# Side-chain swaps in a nanobody against a helix-turn-helix protein

The starting design was a nanobody (VHH) modelled against a helix-turn-helix domain-containing protein from Burkholderiaceae. It sat across a short target loop and its flanking helices. All structures and outcomes here were predicted by computation, and none was measured.

Target: MDTNVFYRGLGSSVRRAREASRLTQEELAAAIGISRTSLTNMELGRQRVLVDQLAGIASTLKVSIESLIPEVQSSDGPDATDDFASMPAVSQFIRTMQTHDKSST

Starting nanobody, numbered sequentially: QVQLQESGGGLVQPGGSLRLSCAASGSTSDENSMGWYRQTPGNQRELVATITDRSITVYADSLKGRFTISRENAENTVYLQMNSLKPEDTAIYYCKYVKYSGGDPNDDYWGQGTQVTVSS

In silico complex, binder last:
């Protein structure tokens, strides 16, 4: 997966989860110890998210970290993860239909 | 169209406690969040704590453990219990109400602010 596509998807998932929790960008940013501008850039995919920041985001919003990570859209080859469980292959299509609302880019 | 009335500020000695309250009235919504921000001279307003209509609480990372936010849902009233107060907590504290429509923030409303002074 292209790094830019990954971070745009991650940022979109963070934004949706934050809005569902009724929190402003300033409020979430303050809760995890970053500036509002940094959170805005993270939500737009313009800034990378550190692992401890992602954990803080998930904890604050009361969602799983997994729900914030973009679903793999391409099978150019697996990165550092086993993607057969999450790969959008034909044999997985029924399961992907059940999870299609997680994709947001 | 939403009006906020703050109370509970004042002068307190270091180590003391104060409880702020803020009541929202007017065209309120069931979808909202309420919270407290503070501002010192020459600095930007910073989050203290917020609580949502779903009772999700958020605190500024530096303030965890000393302050507690709570709300009375039936009266649209939010409280901030401030314990173990330090001179660094001296600021104007503002109540904020965020009205949501369809999951997105629609309007922000601010109180006039209440002074908290921590000094011997």
């Amino acid at each position: 997966m292209d790094t830019n596509v990954f971070y745009r998807g991650l940022g979109s998932s963070v934004r949706r989860a934050r809005e569902a929790s009724r929190l402003t960008q300033e409020e979430l940013a303050a809760a995890i110890g970053i500036s509002r501008t940094s959170l805005t850039n993270m939500e737009l995919g313009r800034q990378r998210v550190l692992v401890d920041q992602l954990a803080g985001i998930a904890s604050t919003l009361k969602v799983s970290i997994e729900s914030l990570i973009p679903e793999v859209q391409s099978s150019d080859g697996p990165d550092a993860t086993d993607d057969f469980a999450s790969m959008p292959a034909v044999s997985q299509f029924i399961r992907t239909m059940q999870t299609h609302d997680k994709s947001s880019t | 169209q939403v009006q906020l009335q703050e109370s509970g500020g004042g002068l307190v000695q270091p180590g003391g406690s104060l409880r702020l309250s803020c009541a929202a009235s007017g065209s309120t919504s069931d979808e909202n969040s309420m919270g407290w921000y503070r501002q010192t001279p020459g600095n930007q307003r910073e989050l203290v704590a917020t609580i949502t209509d779903r009772s999700i609480t958020v605190y500024a990372d530096s303030l965890k453990g000393r302050f507690t936010i709570s709300r009375e849902n039936a009266e649209n009233t939010v409280y901030l219990q401030m314990n173990s107060l330090k001179p660094e907590d001296t600021a104007i504290y503002y109540c904020k109400y965020v009205k949501y429509s369809g999951g997105d923030p629609n309007d922000d409303y601010w109180g006039q602010g209440t002074q908290v002074t921590v000094s011997s």

The binder's E31 (CDR1) and D53 (CDR2) formed salt bridges with target R22, against which binder T52 and Y100 (CDR3) also rested. More of CDR2 covered target S21, L23, E27 and A31, while the framework reached target E27 and A30. Each step swapped binder residues in the reference, the best design up to that point.

## 1. V98W

V98, in CDR3, had no steady contact with the target. With tryptophan there, the design was expected to be a weaker binder, and the reference stayed. No reliable pose emerged; the large ring may have lacked room.

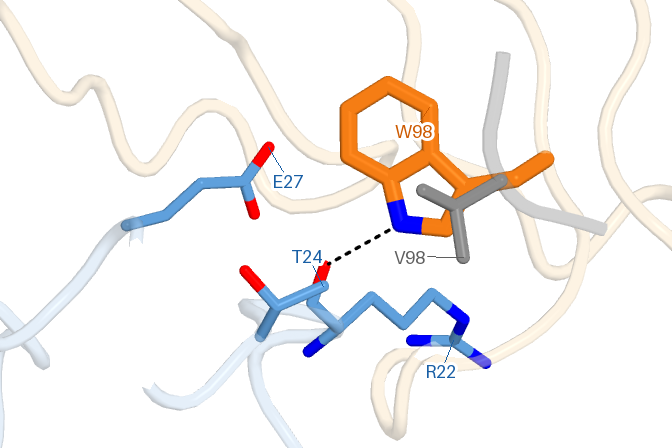
V98W near target R22, T24 and E27, with the old side chain gray, the new one orange and target residues blue. Here and below, any dashes link polar atoms that lie close in one sampled model; some don't hold up in repeat predictions, and the text doesn't count them.

## 2. S33G/I56Q/Y100H

S33 in CDR1 grazed target R22 and E27, and I56 in CDR2 lay against target S21. Y100 hydrogen-bonded to the backbone of target R22 and L23. The variant was expected to be a weaker binder and was dropped. Its placement was uncertain, and although lost nonpolar surface may have mattered, no swap could be singled out.

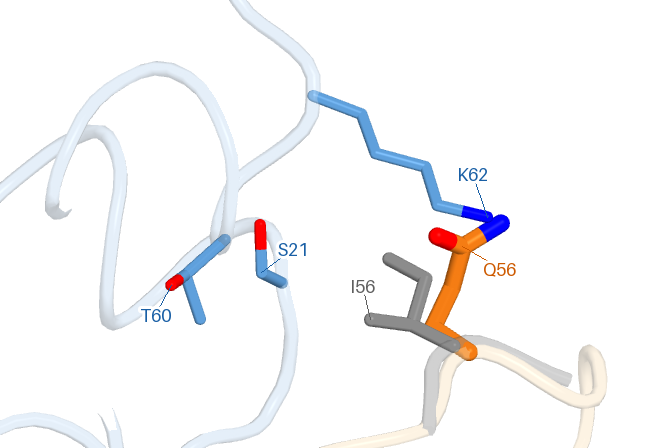
I56Q laid onto the reference pose, with target S21, T60 and K62.

## 3. T50I/P105S

T50 in CDR2 hydrogen-bonded to target E27, whereas P105 in CDR3 had no lasting contact. This pair was expected to give a much stronger binder and became the reference.

The pose shifted, with I50 against target E27 and S105 just reaching target R36. Binder S33 gained a hydrogen bond to target E27, binder T52 gained one to the backbone of target S21, and binder R54 met target R22. In the framework, Y37 and L47 let go of target E27, and D61 lost its backbone hydrogen bond to target A30. The gain plausibly came from better seating of CDR1 and CDR2, though neither swap was tested alone.

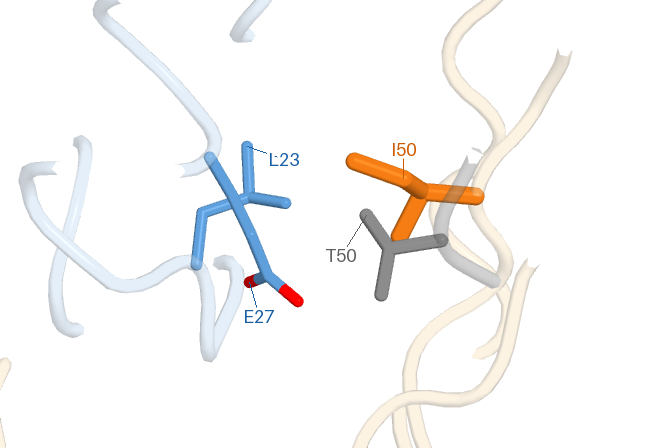
T50I beside target L23 and E27.

## 4. V58M

V58 in CDR2 nestled among target L23, A31 and T60. Methionine was expected to make a much weaker binder and was not kept. The complex could not be modelled confidently. This largely nonpolar patch probably suited a short, branched side chain better than a long, flexible one.

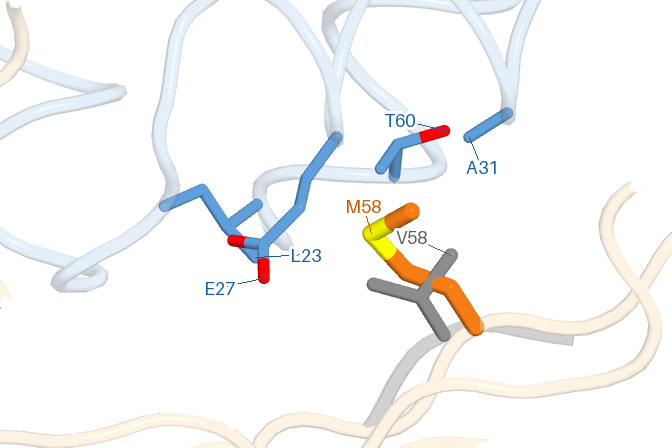
V58M among target L23, E27, A31 and T60.

## 5. E31V/I50T

E31 paired with the charge of target R22, and I50 leaned on target E27. A much weaker binder was expected, so the reference held. No dependable pose was found. Valine cannot form a salt bridge, and restoring threonine may have undone the earlier reseating; either could account for the loss.

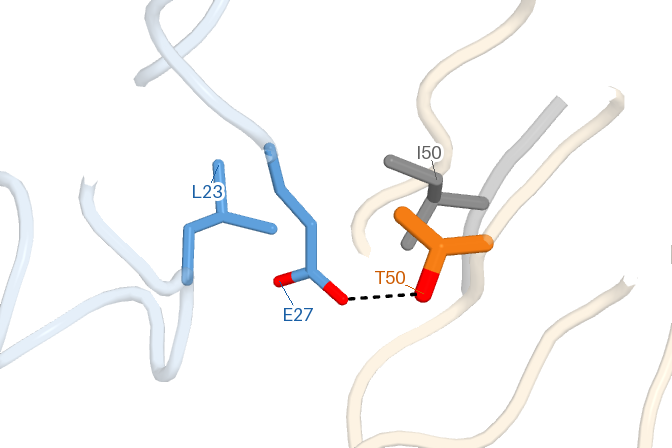
I50T next to target L23 and E27.

## 6. D53N/V98A

D53 had a salt bridge to target R22, while V98 now brushed target T24 and E27. The result, expected to be a much weaker binder, was set aside. With no clear pose, the effect of removing the charge could not be separated from that of shrinking the CDR3 side chain.

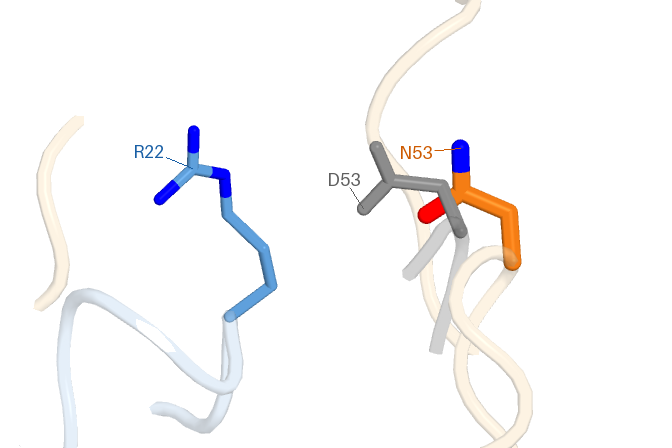
D53N with target R22.

## 7. S33Y/V58W

S33 hydrogen-bonded to target E27, and V58 covered target L23, A31 and T60. Aromatic rings at both positions were expected to yield a much weaker binder, and neither was retained. The nanobody found no settled position, perhaps because the rings crowded sites that had held small side chains.

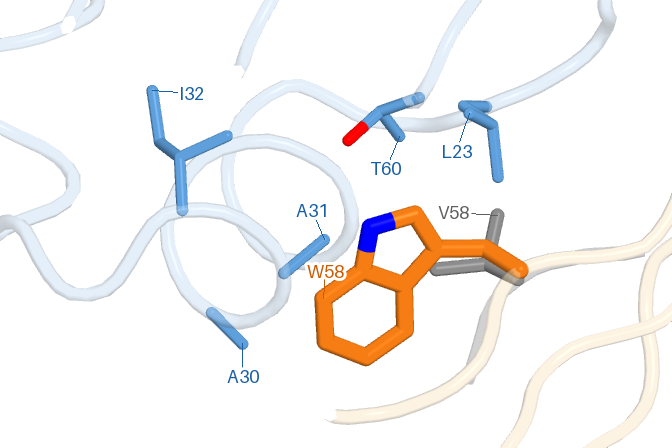
V58W overlaid on the reference pose, with target L23, A30, A31, I32 and T60.

## 8. I50T/T52V/R54G

Within CDR2, I50 touched target E27, T52 hydrogen-bonded to the backbone of target S21, and R54 lay against target R22 despite their like charges. This design was expected to be a much weaker binder and went no further. Its pose was unresolved. Valine resembles threonine in shape but lacks the hydroxyl, so a lost hydrogen bond was one possible cause.

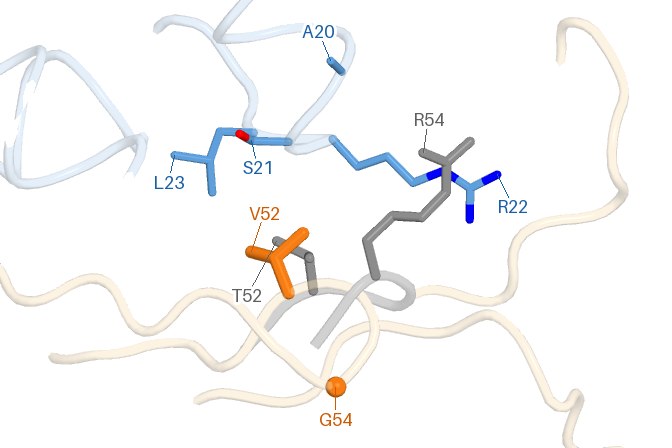
T52V and R54G by target A20, S21, R22 and L23.

## 9. S33Y/R54N

S33 offered its hydroxyl to target E27, and R54 flanked target R22. The reference survived, as the variant was expected to be a much weaker binder. It had no trustworthy pose. S33Y had also appeared in step 7, which suggested, without isolating it, that tyrosine was too large there.

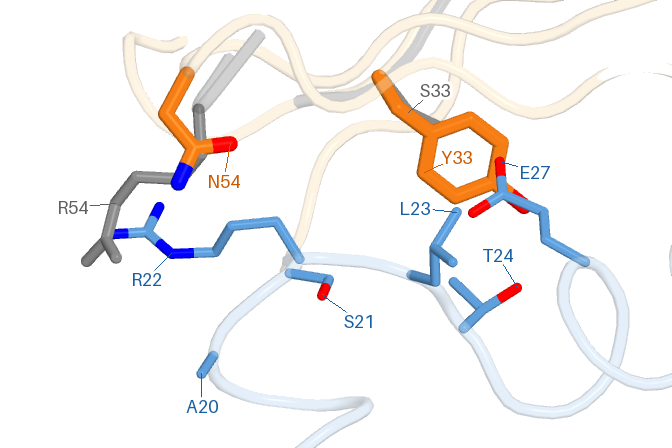
S33Y and R54N on the reference pose, with target A20 through T24 and E27.

## 10. I56L/K96N/D108Y

I56 rested on target S21. In CDR3, K96 skimmed target E26, and D108 sat near that same acidic residue. Together the swaps were expected to produce a stronger binder, and all were carried forward.

L56 spread over target S21, L23, L61 and K62. Y108 lay against target T24 and hydrogen-bonded to it, while N96 lightly touched target E27. Binder I50 gained contact with target L23, and binder V58 lost target A31. Broader packing and relief of charge repulsion may both have helped.

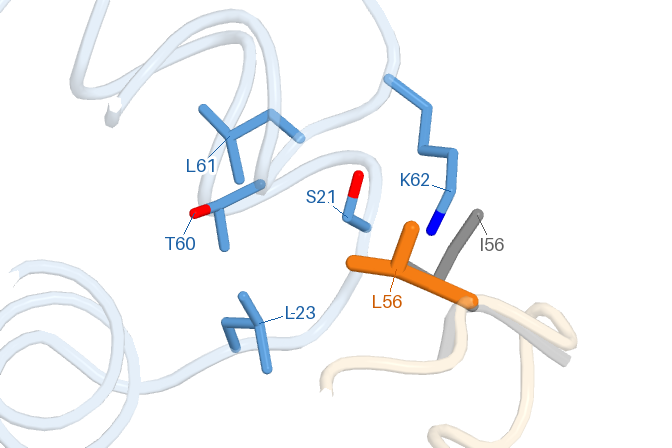
I56L with target S21, L23, T60, L61 and K62.

## 11. S33G/T52D/L56Y

S33 and T52 hydrogen-bonded to target E27 and S21, respectively, and L56 spanned target S21, L23, L61 and K62. Expected to be a much weaker binder, the variant was discarded. It could not be placed reliably. A missing hydroxyl, a partly buried charge and an oversized ring were all plausible causes.

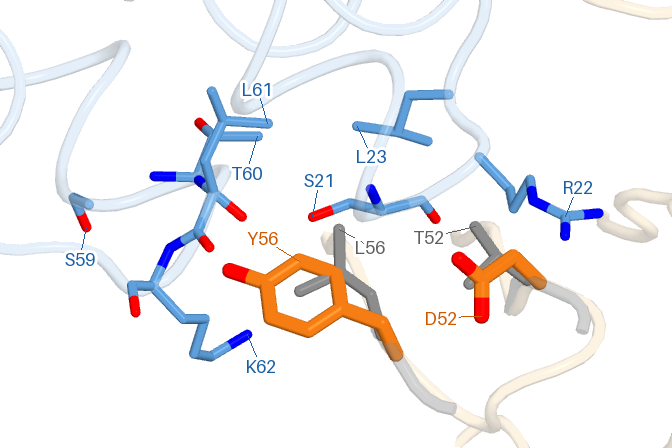
L56Y and T52D on the reference pose, with target S21 through L23 and S59 through K62.

## 12. D53S

D53 still lay against target R22 in a salt bridge. The serine variant was expected to be a stronger binder and took over as the reference.

S53 hardly reached target R22, but binder T57 gained a hydrogen bond to target K62. The contacts did not fully explain why this trade helped; CDR2 may have settled differently. The salt bridge appeared dispensable here, so lost charge alone was a doubtful explanation for step 6.

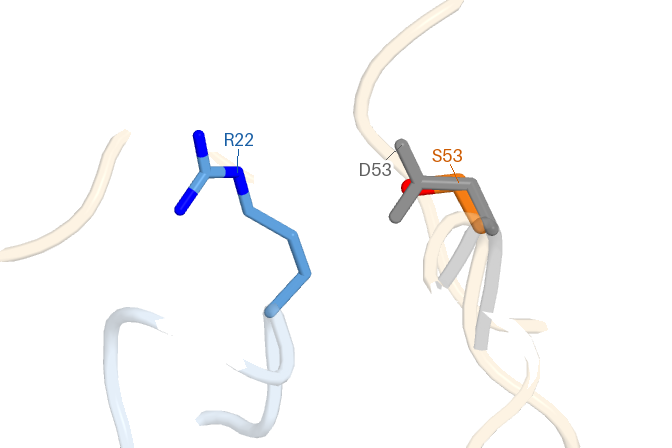
D53S beside target R22.

## 13. L56D

L56 bridged target S21 and L23 on one side and target L61 and K62 on the other. Aspartate was expected to make a much weaker binder, so leucine stayed.

D56 only grazed target S21. Binder E31 and I50 lost their packing against target R22 and L23, respectively, and binder T52 lost its hydrogen bond to target S21. A short, charged side chain probably suited the target's leucines poorly, even with a lysine nearby, and loosened the surrounding interface.

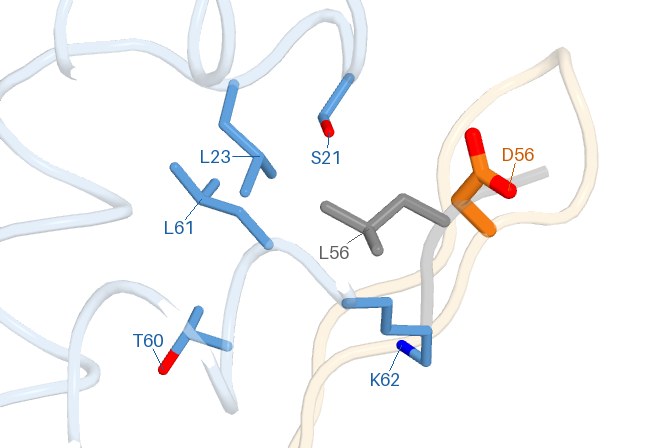
L56D near target S21, L23, T60, L61 and K62.

## 14. T52L

T52 fitted against target S21, R22 and L23 and hydrogen-bonded to the backbone there. With leucine, a much weaker binder was expected, and the swap was rejected. No convincing pose remained. Leucine is bulkier and has no hydroxyl, so it likely spoiled both fit and hydrogen bonding.

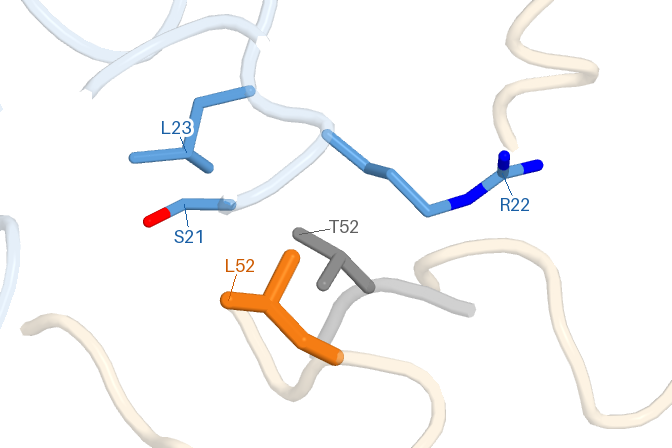
T52L with target S21, R22 and L23.

## 15. T52I/L56E

T52 held the backbone of target S21, and L56 covered the patch around target L23 and L61. The pair of swaps was expected to give a much weaker binder, leaving the reference unchanged. Although the pose was uncertain, the result agreed with a need for a small hydroxyl-bearing residue at binder position 52 and a nonpolar one at 56.

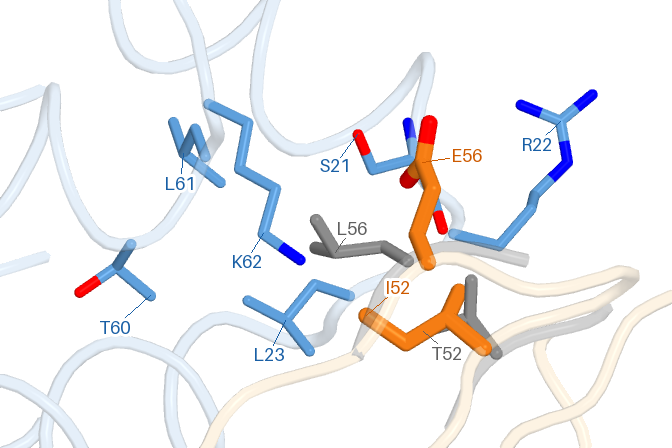
T52I and L56E on the reference pose, with target S21 through L23 and T60 through K62.

## 16. S53Y/L56I/Y100L

S53 made glancing contact with target R22, L56 reached from target S21 to K62, and Y100 lay along target R22, L23 and T24. This variant was expected to be a much weaker binder and was not adopted. No firm pose showed why; added bulk, altered branching or the lost CDR3 ring could each have contributed.

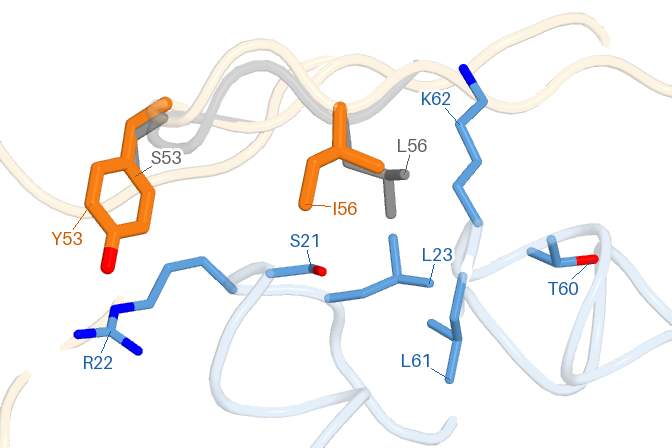
L56I and S53Y on the reference pose, with target S21 through L23 and T60 through K62.

## The final design and what the target wants

The best design came from step 12 and carried T50I/D53S/I56L/K96N/P105S/D108Y. It was expected to be a much stronger binder than the start, and its interface was predicted with confidence.

Final nanobody: QVQLQESGGGLVQPGGSLRLSCAASGSTSDENSMGWYRQTPGNQRELVAIITSRSLTVYADSLKGRFTISRENAENTVYLQMNSLKPEDTAIYYCNYVKYSGGDSNDYYWGQGTQVTVSS

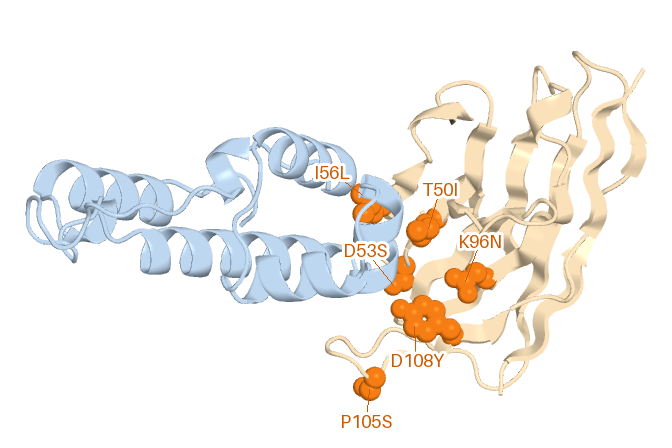
The whole final complex, with the target pale blue, the binder pale orange and side chains that differ from the start as orange spheres.

The predictions favored moderately sized nonpolar side chains around target L23, supplied by binder I50, L56 and V58, with the ring of binder Y100 along the target loop. Polar contacts surrounded this patch: binder T52 with the backbone of target S21, binder S33 with target E27, binder T57 with target K62, and binder Y108 with target T24. Binder E31 kept its salt bridge to target R22, while serine was preferred to aspartate at binder position 53.

Single swaps in the binder argued against aspartate at 56, leucine at 52, methionine at 58 and tryptophan at 98. Combined swaps suggested, less directly, keeping serine at 33 and isoleucine at 50. Overall, the predictions favored close aliphatic packing edged by hydroxyl groups, without extra bulk or acidic side chains at its centre.